# Antibody swaps against late endosomal/lysosomal adaptor and MAPK and MTOR activator 4

The target was late endosomal/lysosomal adaptor and MAPK and MTOR activator 4, from Mollusca.

Target sequence: MAAHGIDRIPDSLGFLVLTEDGAVISSGGQLENDEVTATKITKLVHTAYNIPVTADKKDVMKRLLVVLNDVVFVITVSQHKIFVSKRIYNPQDPVPA

Starting antibody Fv: VH: QVELVQSGAEVKKPGESLKISCKGSGYNFTSYYIGWVRQAPGKGLEWMGIIYPYSGNTRYSPSFQGQVTISADKSISTAYLQWSSLKASDTAMYYCATFDEFNPDEEYWGQGTLVTVSS VL: DIALTQPASVSGSPGQSITISCTGTSSDGGDILFVSWYQQHPGKAPKLMIYDDTDRASGVSNRFSGSKSGNTASLTISGLQAEDEADYYCSSDSFSSSKEVFGGGTKLTVL

The predicted pose of the binder on its target:
Amino acid sequence: MAAHGIDRIPDSLGFLVLTEDGAVISSGGQLENDEVTATKITKLVHTAYNIPVTADKKDVMKRLLVVLNDVVFVITVSQHKIFVSKRIYNPQDPVPA
Amino acid sequence: QVELVQSGAEVKKPGESLKISCKGSGYNFTSYYIGWVRQAPGKGLEWMGIIYPYSGNTRYSPSFQGQVTISADKSISTAYLQWSSLKASDTAMYYCATFDEFNPDEEYWGQGTLVTVSS
Amino acid sequence: DIALTQPASVSGSPGQSITISCTGTSSDGGDILFVSWYQQHPGKAPKLMIYDDTDRASGVSNRFSGSKSGNTASLTISGLQAEDEADYYCSSDSFSSSKEVFGGGTKLTVL
Repeated sequence: MAAHGIDRIPDSLGFLVLTEDGAVISSGGQLENDEVTATKITKLVHTAYNIPVTADKKDVMKRLLVVLNDVVFVITVSQHKIFVSKRIYNPQDPVPA
Repeated sequence: QVELVQSGAEVKKPGESLKISCKGSGYNFTSYYIGWVRQAPGKGLEWMGIIYPYSGNTRYSPSFQGQVTISADKSISTAYLQWSSLKASDTAMYYCATFDEFNPDEEYWGQGTLVTVSS
Repeated sequence: DIALTQPASVSGSPGQSITISCTGTSSDGGDILFVSWYQQHPGKAPKLMIYDDTDRASGVSNRFSGSKSGNTASLTISGLQAEDEADYYCSSDSFSSSKEVFGGGTKLTVL
């Protein structure tokens, strides 16, 4: 059931599907043709890959959540693509265990 | 513990209306998406649509757009699936399920509601 | 639109490993995305086993593993046990149709 940057969830404000290098493959909503946001998110993903937050070499980043006051960016890397979903953020959302 | 309890089995005739429910407990109801899944007798699973109870906003599978209404009443932690005019082809088991993007490893399903539509 | 094809049935003996395949075909060239696997015992609701192609759901035994290569996802069950006898469904997101798509299901028999 979980959605990852796909435009099938409610409260989606916009989405991007990017190449590994940040080129926009598809876009919609508030992120329609938003190359500036695409560039920034691509830099975030590349930087996150280069910063080992744990000592375990088997730990691979799969998702990056950028939580702001009223919105969240859910960023998922799969099949050499970057999937971005911008959504309304509920402050009551559970914190990952 | 997170629990989804669905309303009881229904036996209906074609053309009748129906509203079935899915009540959540043991968690913050507005923080989880609620999805609806159909399973016709002896058949596989079909995704029908989803609601985010915080906003009340919905998305439907194209196959079910205009065929059903998904809604929620967050004051009583309950989601609904509703038909204005049932058809015999609506005979199926209906499941609700919760999930969220902050804890994608956790997904909880209701026990199912069997809907039988026959003349 | 993406259609997911699973074998109708697979079987194995206790202690063996088995693999269930899930192959996506698309009229619009779309790929399978974020594959999940569900276990369903008779008369019961589905249970999430694998999400995001390879990740085990909370409380799921490490005997269950998922993989994906190209447009084919696989669920592997090692150390097969009698309680593994169930129906198994794969699912994928369909970007072009804005929906989740399920495979037709595979009945696993433990002999």

All structures and binding effects described here were computed, not measured.

## Around the target's N-terminal segment

The first variant combined LC T54W and LC D93Q (LC and HC mark the light and heavy chains, each numbered sequentially; unprefixed residues are the target's). LC T54 had hydrogen-bonded to K62, and LC D93 had formed a salt bridge with R8. The pair was predicted to weaken binding, so the starting design remained the current lead. The tryptophan found no steady partner, and the glutamine only grazed H4, G5 and R8. Losing either polar contact could have been responsible.

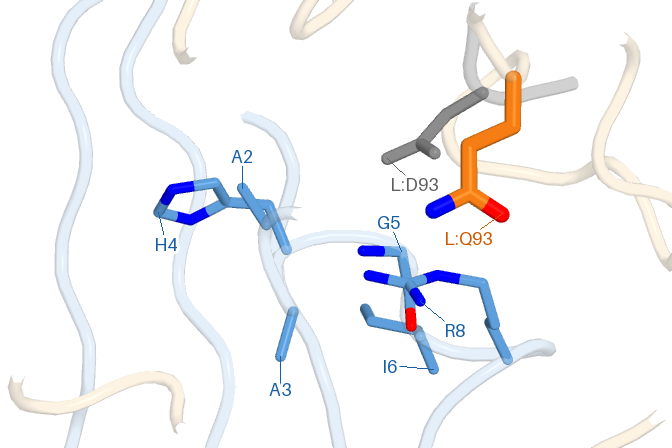
LC D93Q near target H4, G5 and R8, with the old side chain gray, the new one orange and target residues blue. In every panel, a dashed line is a polar contact in that particular model; some don't hold up in repeat predictions, and the text doesn't count them.

Next came HC Y33R with HC E107I. The tyrosine had rested against P10 and hydrogen-bonded to R87, while the glutamate had bonded to the backbone of M1. The calculation strongly disfavored this variant. It could not be placed reliably on the target, leaving no contacts to interpret.

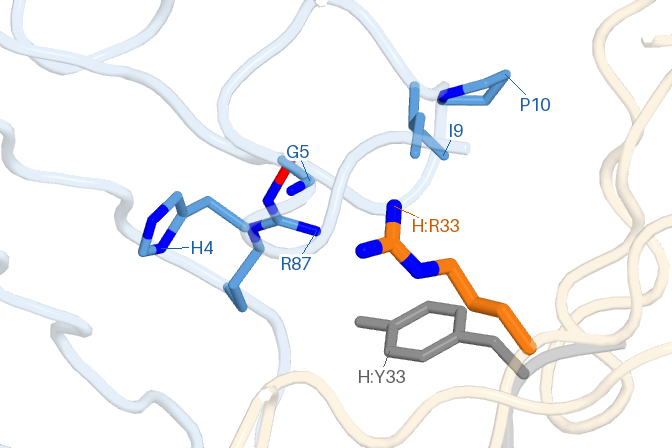
HC Y33R with target I9, P10 and R87.

## The light chain beside target F83

LC F34L changed a CDR-L1 residue that had lain against H4, T76, S78 and F83. It was predicted to be helpful and entered the current lead. Leucine kept all those partners except S78, while LC D52 gained contacts with T76 and S78. The smaller hydrophobic side chain may have let the light chain settle better against these target strands.

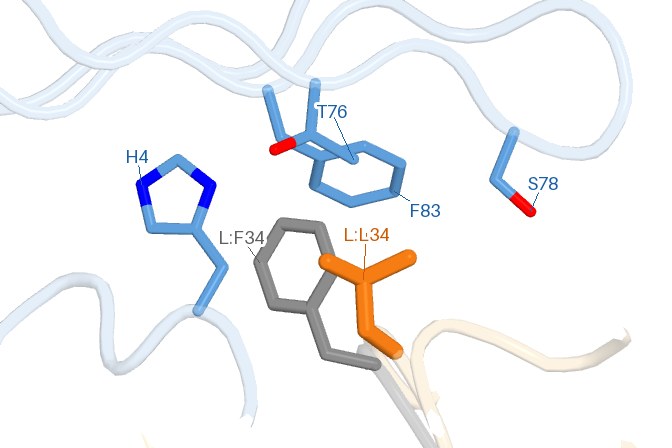
LC F34L among target H4, T76, S78 and F83, with the old binder laid onto the new pose.

LC L33G and LC K99S followed. The leucine had only brushed I6, V17 and F83, and the lysine had brushed R8. The calculation favored the pair, and both were kept. Neither new residue made a substantial contact, so the gain had no clear explanation, though removing a positive charge near R8 may have helped.

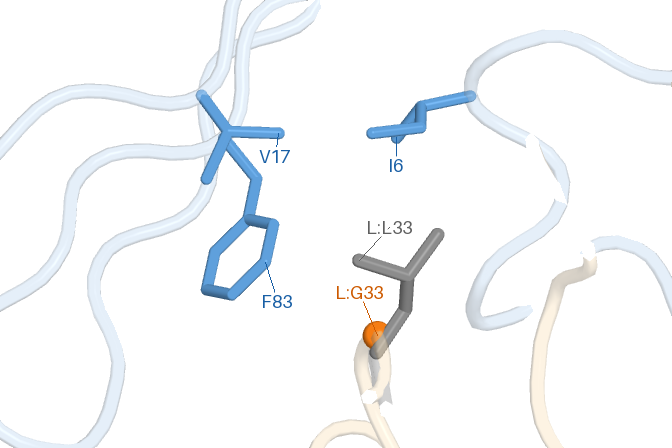
LC L33G beside target I6, V17 and F83.

## The heavy chain and the target's two ends

HC S31Q was paired with HC E107Y. The serine had skimmed N90 and D93, and the glutamate had sat against M1. The variant was predicted to be very harmful and was dropped. Yet the glutamine reached Q92, and the tyrosine hydrogen-bonded to the backbone of M1, A2 and A3. These additions may not have repaid the loss of a negative charge near the target's amino terminus.

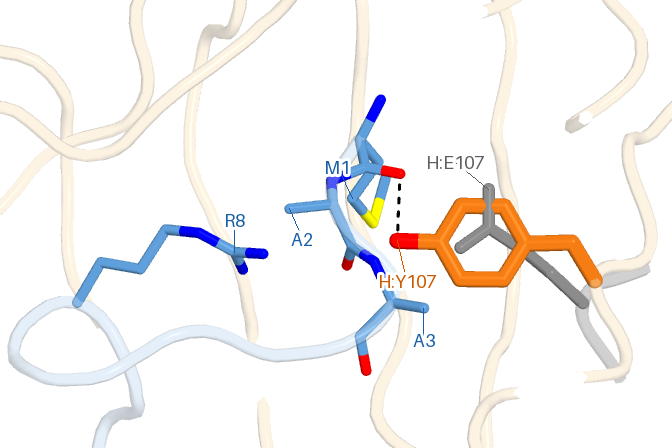
HC E107Y with target M1, A2, A3 and R8.

HC Y33W and LC S91L replaced a tyrosine lying against I9 and P10 and a serine at the edge of H4. Predicted binding weakened sharply. The tryptophan contacted I9, P10 and R87, the leucine had no lasting partner, and LC L34 lost H4. Extra bulk at either site may have disturbed its neighbors.

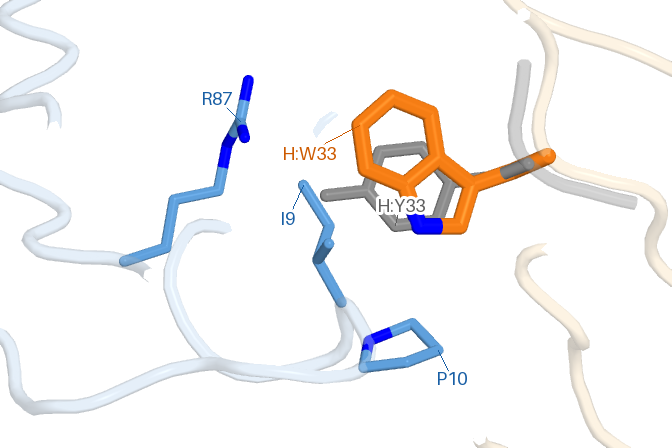
HC Y33W beside target I9, P10 and R87.

HC D100S and LC S97E altered two residues that had lacked steady target contacts. This variant was predicted to strengthen binding and became the current lead. The serine met P94, while the glutamate stayed unengaged. Elsewhere, HC N28 bonded to Q92 and HC F102 regained V67. A small neutral residue plausibly suited the proline better, although neither swap was tested alone.

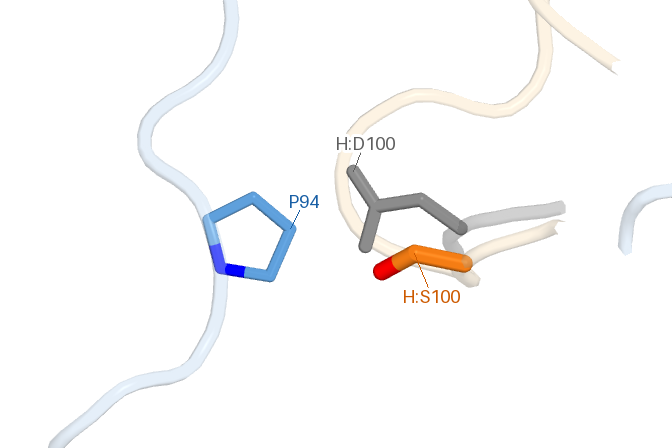
HC D100S next to target P94.

## Around target R8 and P10

LC S99E came with LC E100Q. The serine had only grazed R8, whereas LC E100 had formed a salt bridge with it and bonded to the backbone of M1 and A2. The calculation disfavored the pair. Both new residues made only glancing contact with R8, suggesting that an acid one position along could not replace the original.

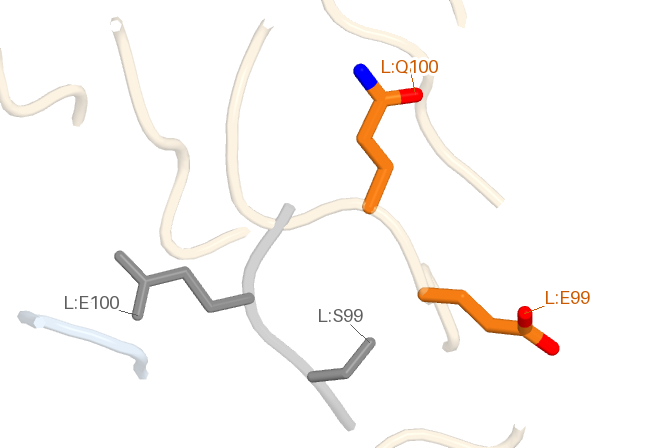
LC E100Q and LC S99E, with the old binder laid onto the new pose and no target residue close enough to draw.

HC Y32M and HC T58M replaced a tyrosine resting on P94 and a threonine scarcely reaching P10. They were predicted to be harmless but offered no gain and were not kept. Each methionine only brushed the corresponding proline, so the ring's contact with P94 seemed dispensable.

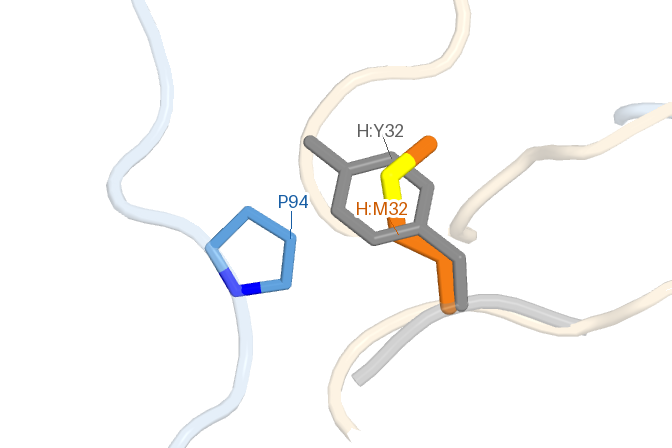
HC Y32M next to target P94.

HC E107Y returned, now with LC Y51V. The old residues had contacted M1 and A3, respectively. The variant was strongly disfavored by the calculation. Both contacts survived, but CDR-H3 lost its packing against V67, V74 and P94. Removal of the HC E107 charge was again a suspect, though the valine could have contributed.

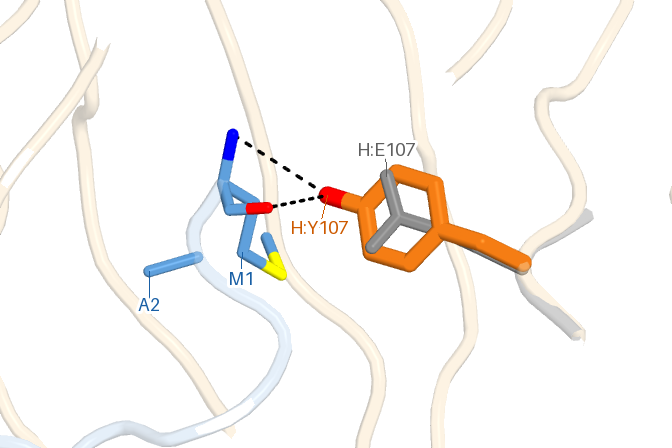
HC E107Y beside target M1 and A2.

HC Y33R was then combined with HC N57D. The tyrosine had contacted I9, P10 and R87, and the asparagine had hydrogen-bonded to D11. The pair was predicted to weaken binding greatly. Arginine formed a salt bridge with D11, but the pose shifted and CDR-H1 lost hydrogen bonds to N90 and Q92. The new bridge apparently could not offset losing the ring, placing an acid near D11, or both.

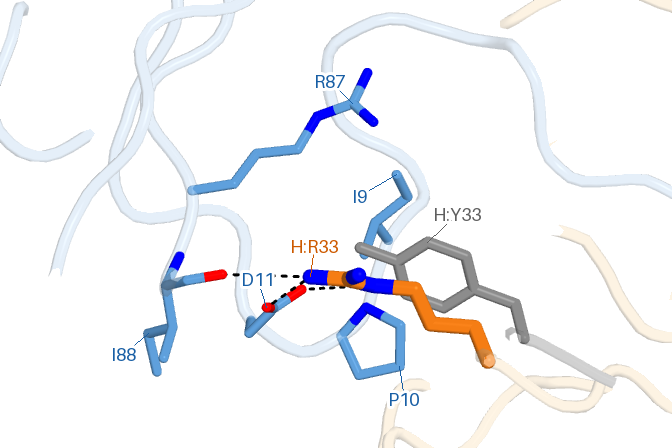
HC Y33R among target I9, P10, D11, R87 and I88.

## The target's strands and neighboring loops

LC L34F and LC S99Y replaced the leucine against H4, T76 and F83 and the serine skimming R8. Together they were predicted to be very harmful. Phenylalanine regained S78, the tyrosine hardly engaged R8, and HC W47 lost R8. This agreed with the earlier preference for leucine, although the tyrosine may have added to the penalty.

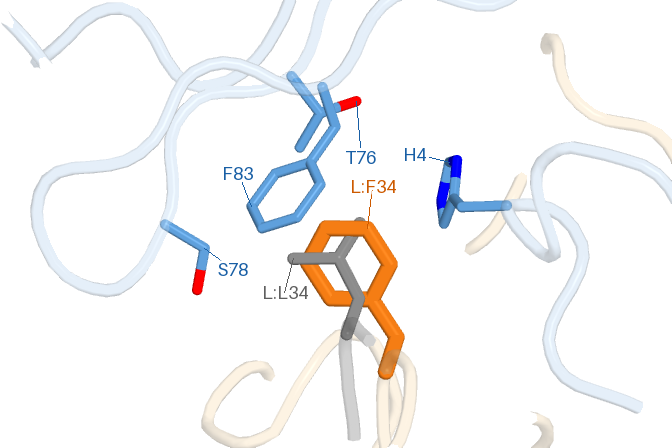
LC L34F among target H4, T76, S78 and F83.

HC G35E and HC P104Y changed a glycine just reaching M1 and a proline lying against R63. The calculation heavily disfavored them. The glutamate gained a salt bridge with R8 and the tyrosine retained R63, but HC E101 lost its backbone hydrogen bond to R63. Replacing glycine or proline may have strained the local fold.

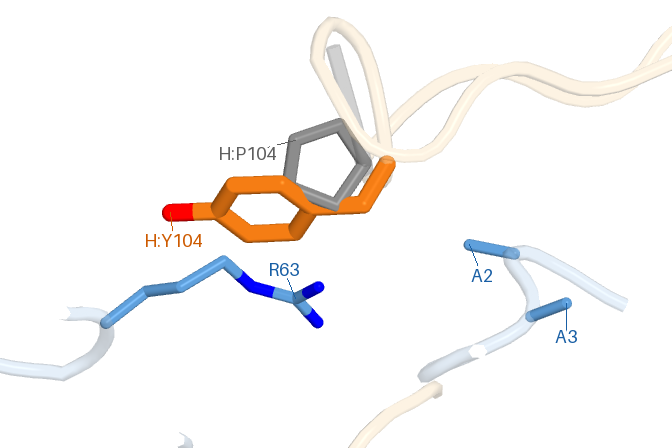
HC P104Y with target A2, A3 and R63.

## The target's termini and the interface rim

HC F99D was paired with HC N103M. The phenylalanine had pressed against M1, and the asparagine had loosely met the tail from P94 to A97. The variant was predicted to be helpful and became the current lead. Aspartate kept M1 and hydrogen-bonded to the backbone of A2 and A3, while methionine lay against P94 and P96. An acid suits exposed backbone amides and a nonpolar chain suits proline rings, so either swap could have supplied the gain.

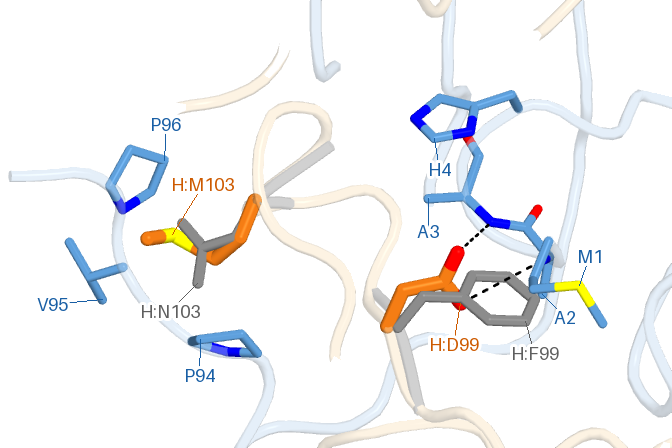
HC F99D and HC N103M with target M1 to H4 and P94 to P96.

HC N28H and LC T54W replaced an asparagine bonded to Q92 and a threonine now grazing Q79. Predicted binding was essentially unchanged, and the current lead stood. Histidine lost Q92, while tryptophan reached V60. The effects may have cancelled, but tolerance of LC T54W here hinted that LC D93Q had caused the first variant's setback.

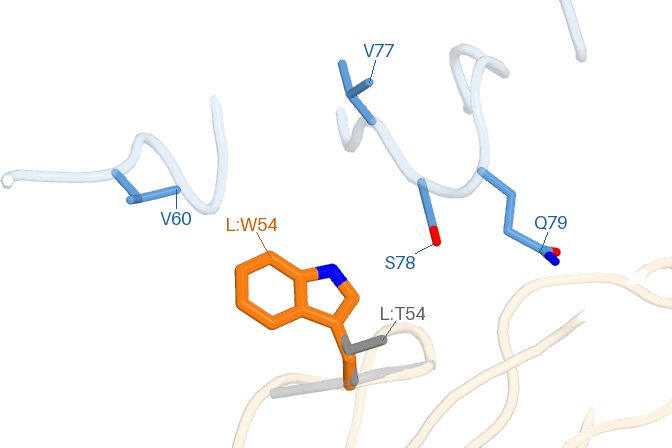
LC T54W near target V60, V77, S78 and Q79.

HC E107Q, made alone, changed the glutamate that had rested against M1 and bonded to its backbone. The swap was predicted to be harmful. Glutamine lost that hydrogen bond and kept only faint contact with M1. Because the two side chains are similar in size, this was the clearest sign that charge mattered here, consistent with the isoleucine and tyrosine variants.

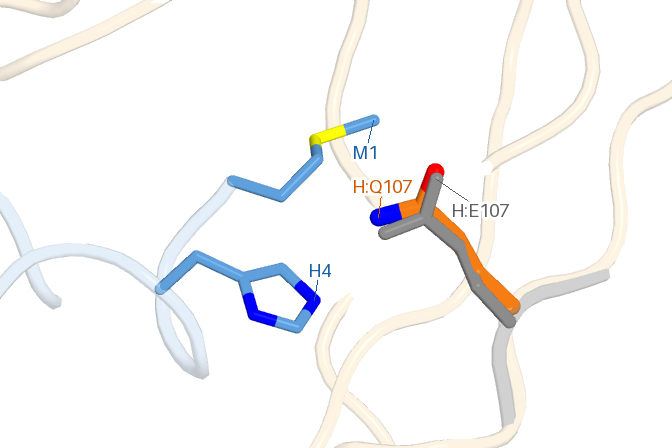
HC E107Q beside target M1 and H4.

## The whole interface

The best design carried HC F99D, HC D100S, HC N103M, LC L33G, LC F34L, LC S97E and LC K99S. The calculation strongly favored it over the start and modelled its interface confidently.

Final sequence: VH: QVELVQSGAEVKKPGESLKISCKGSGYNFTSYYIGWVRQAPGKGLEWMGIIYPYSGNTRYSPSFQGQVTISADKSISTAYLQWSSLKASDTAMYYCATDSEFMPDEEYWGQGTLVTVSS VL: DIALTQPASVSGSPGQSITISCTGTSSDGGDIGLVSWYQQHPGKAPKLMIYDDTDRASGVSNRFSGSKSGNTASLTISGLQAEDEADYYCSSDSFSESSEVFGGGTKLTVL

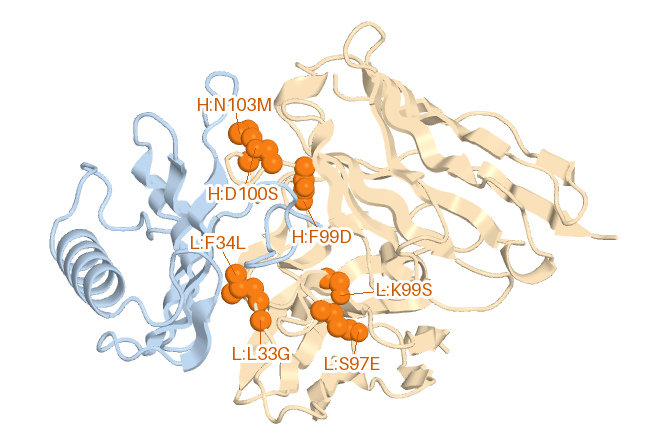
The final complex, with the target pale blue, the binder pale orange and side chains that differ from the start as orange spheres.

The predictions favored well-placed acids around the target's N-terminal segment: HC D99 and HC E107 for the backbone of M1 to A3, and LC D93 and LC E100 for R8. They also favored keeping HC Y33 against I9, P10 and R87, and leucine over phenylalanine at LC 34, beside T76 and F83. Small HC S100 and nonpolar HC M103 appeared to suit the proline-rich tail, though each arrived with a second swap. HC E101 paired with R87, while HC F102 and LC F95 covered hydrophobic strand residues, but none of these was varied.

The calculation disfavored variants that neutralized HC E107, LC D93 or LC E100, put arginine or tryptophan at HC 33, or enlarged HC G35 and HC P104 together. New contacts did not rescue such variants.